Designing a minibinder against a YCII-related domain-containing protein

The target is a YCII-related domain-containing protein: MRFLCLIYTSVDVDGRLTQSEMNHLIGEHFVYDEDLRQDGTLIVSDALELRNKSIVIRPHGDTFSVTDGPFVETKEHLAGFYLIEAPDLESATDIAKHIPSARYGAIEIRPVRILTLRGDLAEER

The starting binder: MSEEKYTPEERERLRRRIFVTLYRMIRYLKEELGDEEKAEEVFDAADELLDDPYPDDETIEYYKNFIKSIQ

Co-folded model of the target and the binder:
Amino acid sequence: MRFLCLIYTSVDVDGRLTQSEMNHLIGEHFVYDEDLRQDGTLIVSDALELRNKSIVIRPHGDTFSVTDGPFVETKEHLAGFYLIEAPDLESATDIAKHIPSARYGAIEIRPVRILTLRGDLAEER
Amino acid sequence: MSEEKYTPEERERLRRRIFVTLYRMIRYLKEELGDEEKAEEVFDAADELLDDPYPDDETIEYYKNFIKSIQ
Repeated sequence: MRFLCLIYTSVDVDGRLTQSEMNHLIGEHFVYDEDLRQDGTLIVSDALELRNKSIVIRPHGDTFSVTDGPFVETKEHLAGFYLIEAPDLESATDIAKHIPSARYGAIEIRPVRILTLRGDLAEER
Repeated sequence: MSEEKYTPEERERLRRRIFVTLYRMIRYLKEELGDEEKAEEVFDAADELLDDPYPDDETIEYYKNFIKSIQ
């Protein structure tokens, strides 16, 4: 089963950590990511740019509005993600608890859905 | 126009592998050996590479040799 782990934090912008402490946190991520990769657990992970570098598009009449992000202002922003392979949500939760940034924010864990097309997929099975 | 040893993709993979090695060494030096001075030396080397997102072949070779010298 696949799980998307969403890292929410403000530690990268709120001055809570020195640059040296931030670099240690980054280093911990490099090591943990490699551990997960070696055992086949990690599908992909990455750090995201700050939300002020994002763009939001929305339908507006027959076209789209294009605005600078974020879509929603929050205290903790989406700073990164892990897409992992795990047998169940309990196992995915244990993996997420060891994500180094977890101690400075929150990790939202969402199971990935298998999308099906009604009717047509019944013939393919 | 110098001859390149690594492709850009290879340099990216090697840079990531160098970081993993350096941060594992930092952890080991601090937590198992208690050698804070050597751990700080390795940490300073990792910091320099962190500020260099696209290291050249000479930089990659420097770090490979650095790792050998402290293993």

Every structure and binding effect described here is a computational prediction, not a measurement.

Step 1. The substitutions are V20A+Y23K+R24H+F43W. On binder helix 1, Val20 rests on target Phe30 and Glu34, Tyr23 covers target Gly27, and Arg24 lies against target Val31 while forming a salt bridge with Asp35. On helix 2, Phe43 meets target Ser20, Asn23 and His24. So altered, the binder is predicted to bind far less readily. No reliable bound structure emerges. Losing the salt bridge and reshaping the packing may both matter, but their effects cannot be separated.

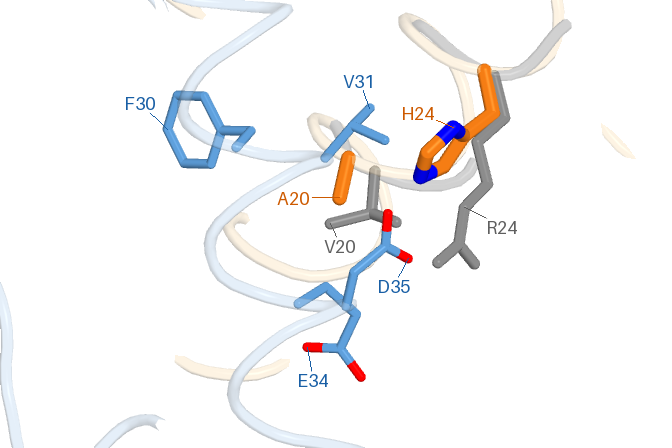
R24H and V20A laid onto the parent's pose, with old side chains gray, new ones orange, and target Phe30, Val31, Glu34 and Asp35 blue. The close-ups each come from a single predicted structure, whose polar contacts are dashed; the text goes by what most predictions agree on, which may be fewer bonds.

Step 2. R17K+V20A changes binder Arg17, which has no stable contact, and Val20, which touches target Phe30 and Glu34. The modelled interface is better than that of the parent sequence, and both substitutions are carried forward. Lys17 and Ala20 lie against target Glu34, binder Arg16 gains packing with target Arg37, and binder Asp47 loses packing with target Asn23. A smaller residue at 20 may let the helices settle differently, though neither substitution is tested alone.

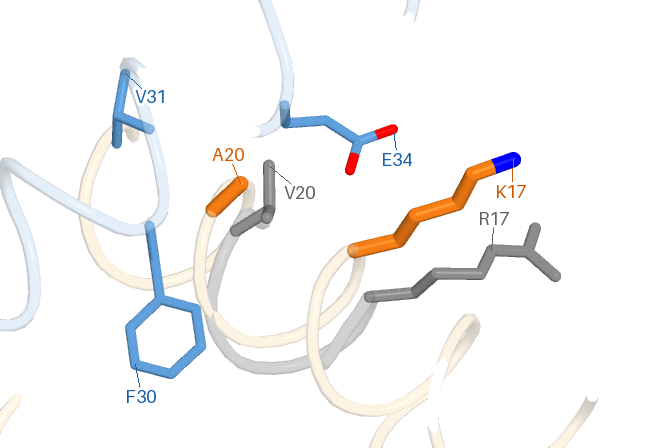
V20A and R17K beside target Phe30, Val31 and Glu34.

Step 3. K17I+A20F+R24N+L50H replaces binder Lys17 and Ala20, both on target Glu34, along with Arg24, the partner of target Asp35, and Leu50, which reaches target Asn23 and Ile26 from helix 2. The variant is expected to show much weaker binding than the parent sequence. It cannot be placed on the target with confidence. Phenylalanine may crowd a site that suits alanine, and asparagine cannot form a salt bridge.

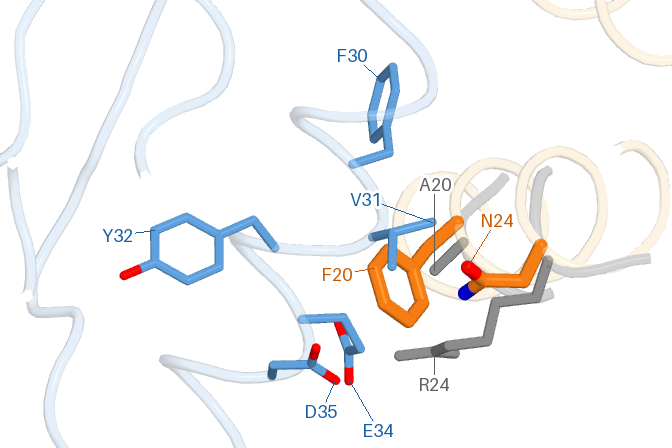
A20F and R24N laid onto the parent's pose, near target Phe30, Val31, Glu34 and Asp35.

Step 4. R16W replaces a helix 1 arginine that leans on target Phe30 and Arg37, bringing positive charges close together. Taken on its own, R16W appears to disfavor predicted binding strongly. The variant has no dependable binding pose. Removing a charge repulsion should help in principle, but the rigid indole ring may not fit where a flexible arginine does.

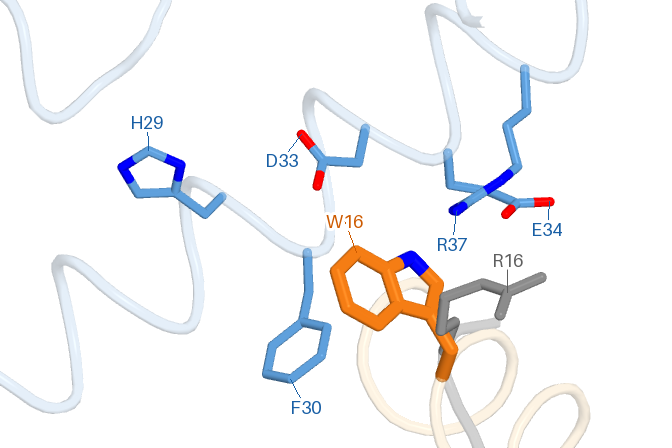
R16W with target Phe30, Asp33, Glu34 and Arg37.

Step 5. F19W enlarges the helix 1 ring that sits against target Phe30. With this modification, the binder's computed affinity falls sharply. Trp19 keeps that contact and reaches target Gly27, binder Tyr23 hydrogen-bonds to and rests on target His24, and binder Arg16 trades packing with target Arg37 for a salt bridge with target Asp46. These contacts do not explain the loss, although the larger ring may shift the binder into a poorer fit.

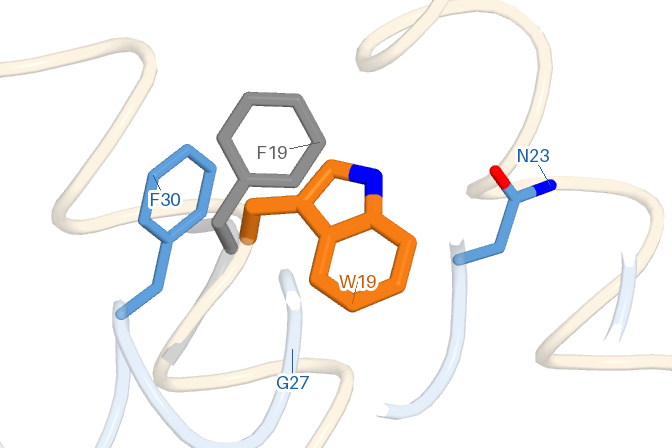
F19W with target Asn23, Gly27 and Phe30.

Step 6. K17L removes the charge of binder Lys17, which lies along target Glu34. Carrying K17L, the binder is predicted to bind about as before, and the parent sequence keeps lysine. Leu17 still touches target Glu34, while packing with target Asn23 is gained by binder Asp47 and lost by binder Phe43. The contact at position 17 probably relies more on the side chain's carbon atoms than on its charge.

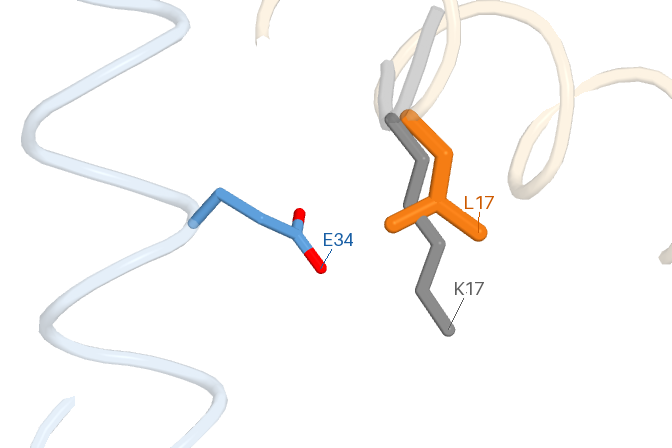
K17L next to target Glu34.

Step 7. Y23S+R24E alters neighbors on helix 1. Binder Tyr23 covers target Gly27 and hydrogen-bonds to the backbone of target Asn23, while binder Arg24 engages target Val31 and Asp35. The predicted interface is far worse than that of the parent sequence. No convincing complex forms. Serine is probably too small to fill the space over a glycine, and glutamate would face target Asp35 with a like charge.

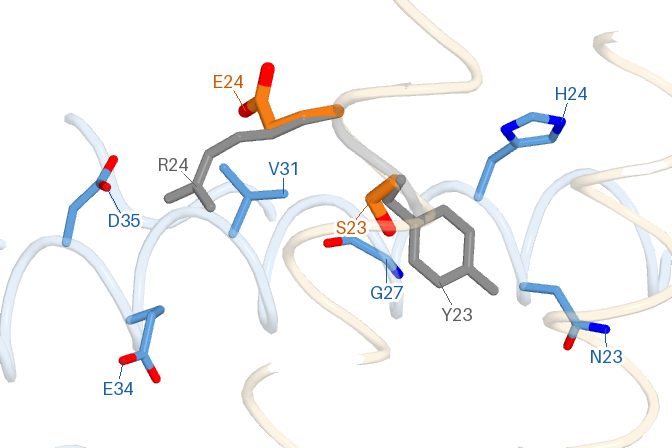
Y23S and R24E laid onto the parent's pose, near target Asn23, Gly27, Val31 and Asp35.

Step 8. F19K puts a flexible, charged side chain in place of binder Phe19, the ring against target Phe30. The F19K variant is expected to bind much more weakly than the parent sequence. Its position on the target is uncertain. Lysine likely gives up nonpolar packing and pays a penalty for drawing its charge out of water.

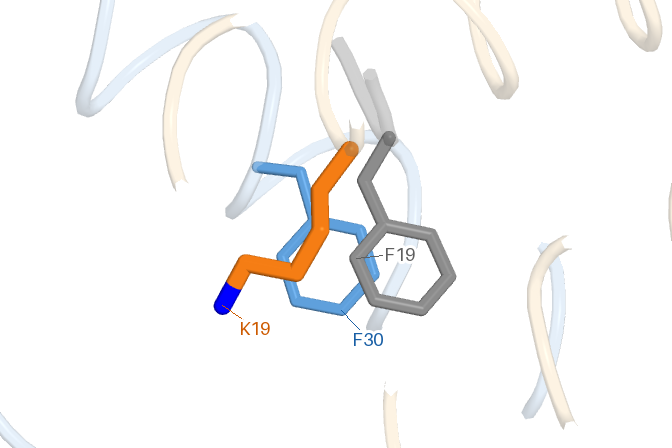
F19K next to target Phe30.

Step 9. R16L+F43L+D47N+L50K spans both contact helices. Binder Arg16 touches target Phe30 and Arg37, Phe43 meets target Ser20, Asn23 and His24, Asp47 hydrogen-bonds to target Asn23, and Leu50 rests on target Asn23 and Ile26. Taken together, the substitutions appear to disfavor predicted binding. Leu16 and Lys50 only graze the target, and Leu43 and Asn47 make no lasting contact. Binder Arg13 now forms a salt bridge with target Glu34, close to target Arg37, and binder Tyr23 reaches target Phe30. These gains seemingly cannot offset the loosening of helix 2.

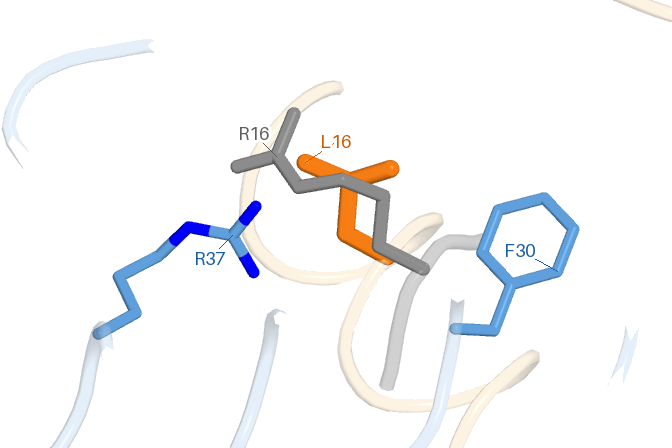
R16L with target Phe30 and Arg37.

Step 10. R16Y exchanges binder Arg16, lying against target Phe30 and Arg37, for an aromatic ring with a hydroxyl group. Through this substitution, modelled affinity for the target drops steeply. No trustworthy pose is found. As with tryptophan, a stiff ring may be a poor substitute for arginine's reach and charge, even with a polar tip.

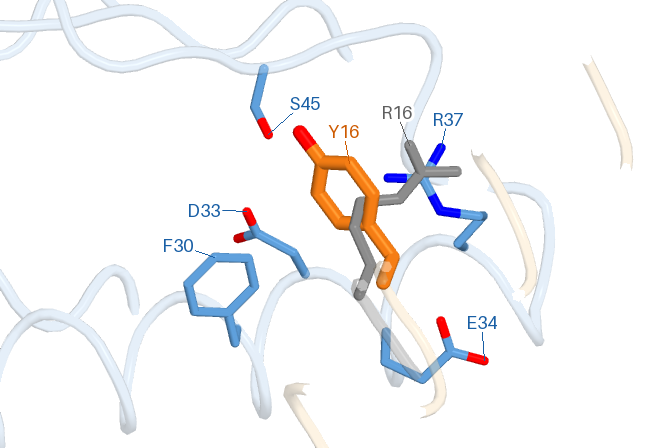
R16Y with target Phe30, Asp33, Glu34 and Arg37.

Step 11. L50F places a ring on helix 2, where binder Leu50 contacts target Asn23 and Ile26. With L50F, the binder is predicted to bind less readily. Phe50 keeps the contact with target Ile26 but loses that with Asn23. Both side chains are nonpolar, so shape is the likely cause: branched leucine seems to fit this surface better than a flat ring.

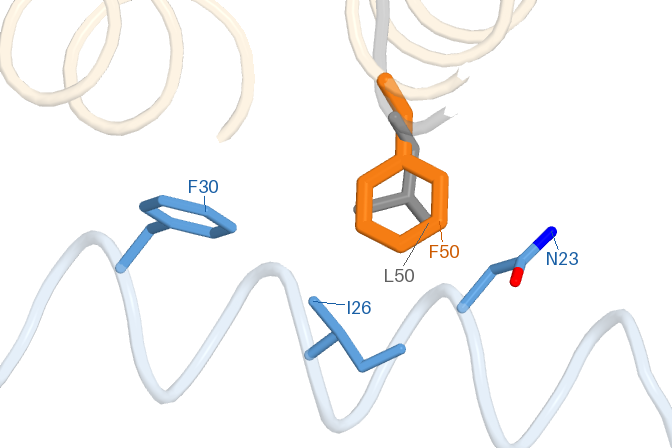
L50F with target Asn23, Ile26 and Phe30.

Step 12. R27V+L50F pairs the same replacement of binder Leu50, on target Asn23 and Ile26, with a change to helix 1 Arg27, which has no stable contact. The computed interface is worse than that of the parent sequence. Val27 also makes no lasting contact, and Phe50 again holds only target Ile26. Binder Arg16 gains a salt bridge with target Asp46 and binder Tyr23 engages target His24, but binder Phe43 leaves that histidine and binder Asp47 loses its hydrogen bond. Valine apparently does not make up for the cost of Phe50.

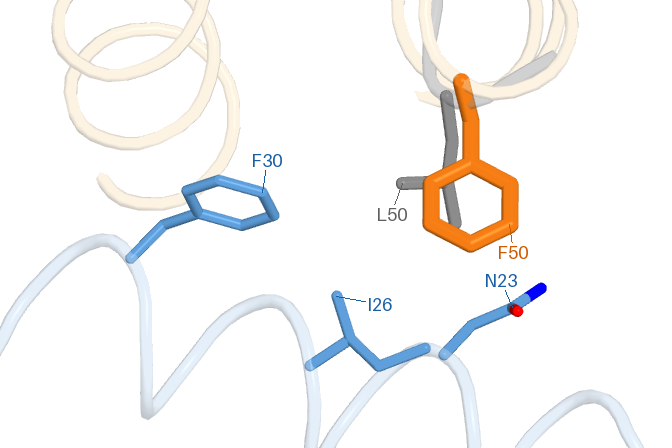
L50F in this variant, with target Asn23, Ile26 and Phe30.

Step 13. R16F puts a wholly nonpolar ring where binder Arg16 meets target Phe30 and Arg37. The variant is predicted to show far weaker binding than the parent sequence. It has no well-defined bound arrangement. Tryptophan, tyrosine and phenylalanine each carry a large cost here, suggesting that arginine's flexibility or polarity outweighs any repulsion from target Arg37.

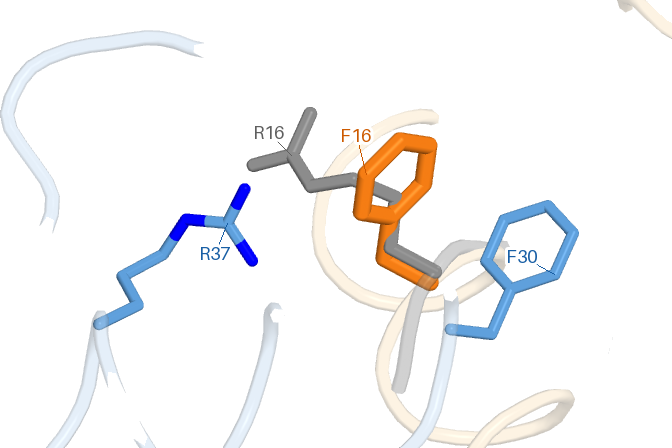
R16F with target Phe30 and Arg37.

Step 14. R24Q neutralizes binder Arg24, which lies on target Val31 and pairs with target Asp35. By itself, R24Q appears to disfavor modelled binding heavily. Gln24 still touches target Val31, but the salt bridge is gone. Because no other contact changes, this is the clearest evidence that the charge pair matters.

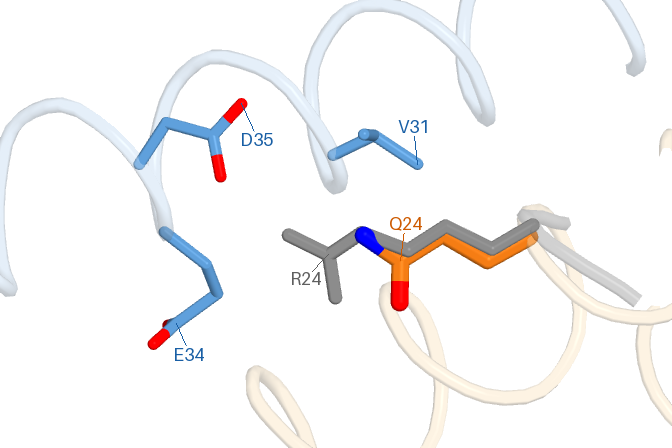
R24Q with target Val31, Glu34 and Asp35.

Step 15. D47N turns binder Asp47, hydrogen-bonded to target Asn23 from helix 2, into its neutral amide. With this change, predicted affinity rises, and Asn47 joins the parent sequence. It keeps the hydrogen bond and adds packing against target Asn23. An amide can both donate and accept hydrogen bonds and is easier to bury than a carboxylate, which may suit a neutral partner. In step 9, the accompanying substitutions probably masked this benefit.

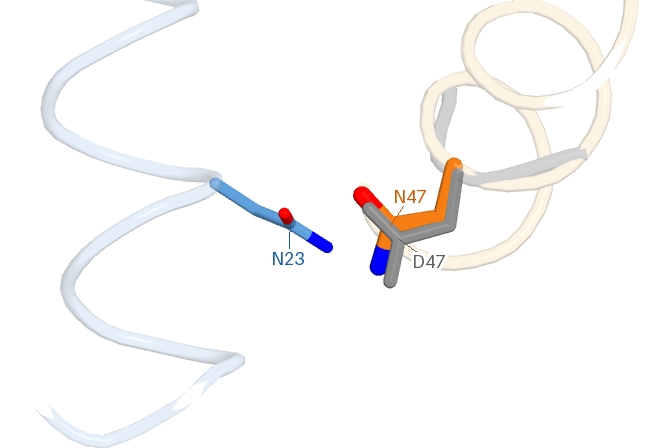
D47N next to target Asn23.

Step 16. R16G+Y23T+R27D+N47D changes binder Arg16, on target Phe30 and Arg37; Tyr23, on target Gly27 and the Asn23 backbone; Arg27, which just brushes target Val31; and Asn47, bonded to target Asn23. Bearing these substitutions, the binder is expected to bind far less readily. No reliable complex results. N47D reverses the previous gain, glycine tends to destabilize helices, and threonine lacks tyrosine's reach, so several causes are plausible.

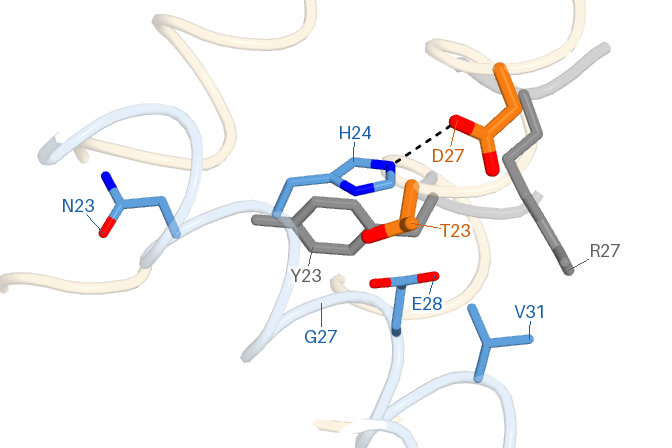
Y23T and R27D with target Asn23, Gly27, Glu28 and Val31.

Step 17. R11L+R13E+F19L+D57S changes binder Phe19, against target Phe30, together with residues that lack stable contacts: Arg11 and Arg13 on helix 1 and Asp57 on helix 3. The predicted interface is better than that of the parent sequence, and all four substitutions are kept. Leu19 stays on target Phe30, binder Leu50 gains that ring while leaving target Asn23, and binder Tyr23 loses its hydrogen bond to the target backbone. The smaller Leu19 may make room for Leu50, and Glu13 may suit the positive charge of target Arg37 from a distance, but no substitution can be credited alone.

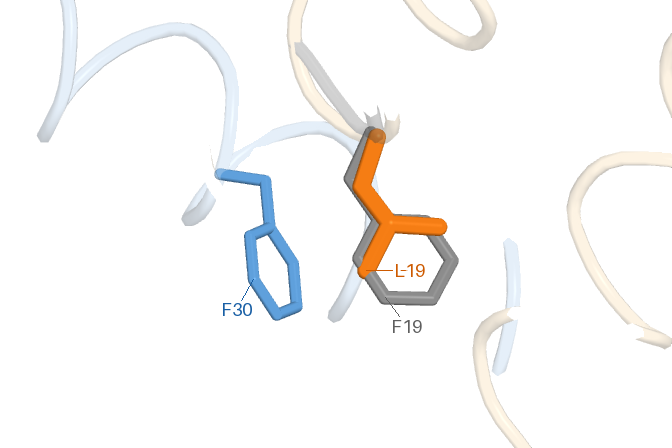
F19L next to target Phe30.

The best design carries R11L+R13E+R17K+F19L+V20A+D47N+D57S and is predicted, with a confidently modelled interface, to bind far better than the start: MSEEKYTPEELEELRRKILATLYRMIRYLKEELGDEEKAEEVFDAANELLDDPYPDSETIEYYKNFIKSIQ

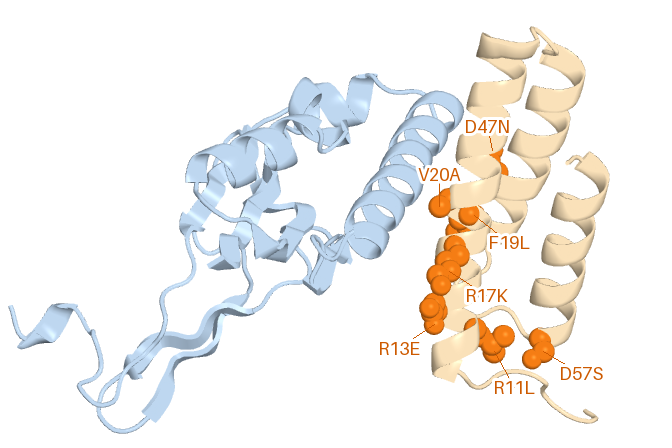
The final complex, with the target pale blue, the binder pale orange and side chains that differ from the start as orange spheres.

The predictions favor a binder that lays two helices along the target's helical surface from Ser20 to Arg37. On binder helix 1, they favor arginine at 24, to pair with target Asp35, and arginine at 16, despite the like charge of target Arg37. Binder position 19 suits a moderately sized nonpolar side chain, leucine or phenylalanine, against target Phe30. Beside target Glu34, the favored designs have a small alanine at 20, with lysine and leucine about equal at 17. On helix 2, the preferences are asparagine at 47, for target Asn23, and leucine at 50, for target Ile26 and Phe30.

Binder Tyr23, over target Gly27, and binder Phe43, against target Ser20, Asn23 and His24, seem worth keeping, although they are only ever replaced alongside other residues. The predictions argue against aromatic rings at binder position 16, tryptophan or lysine at 19, loss of the positive charge at 24, and phenylalanine at 50.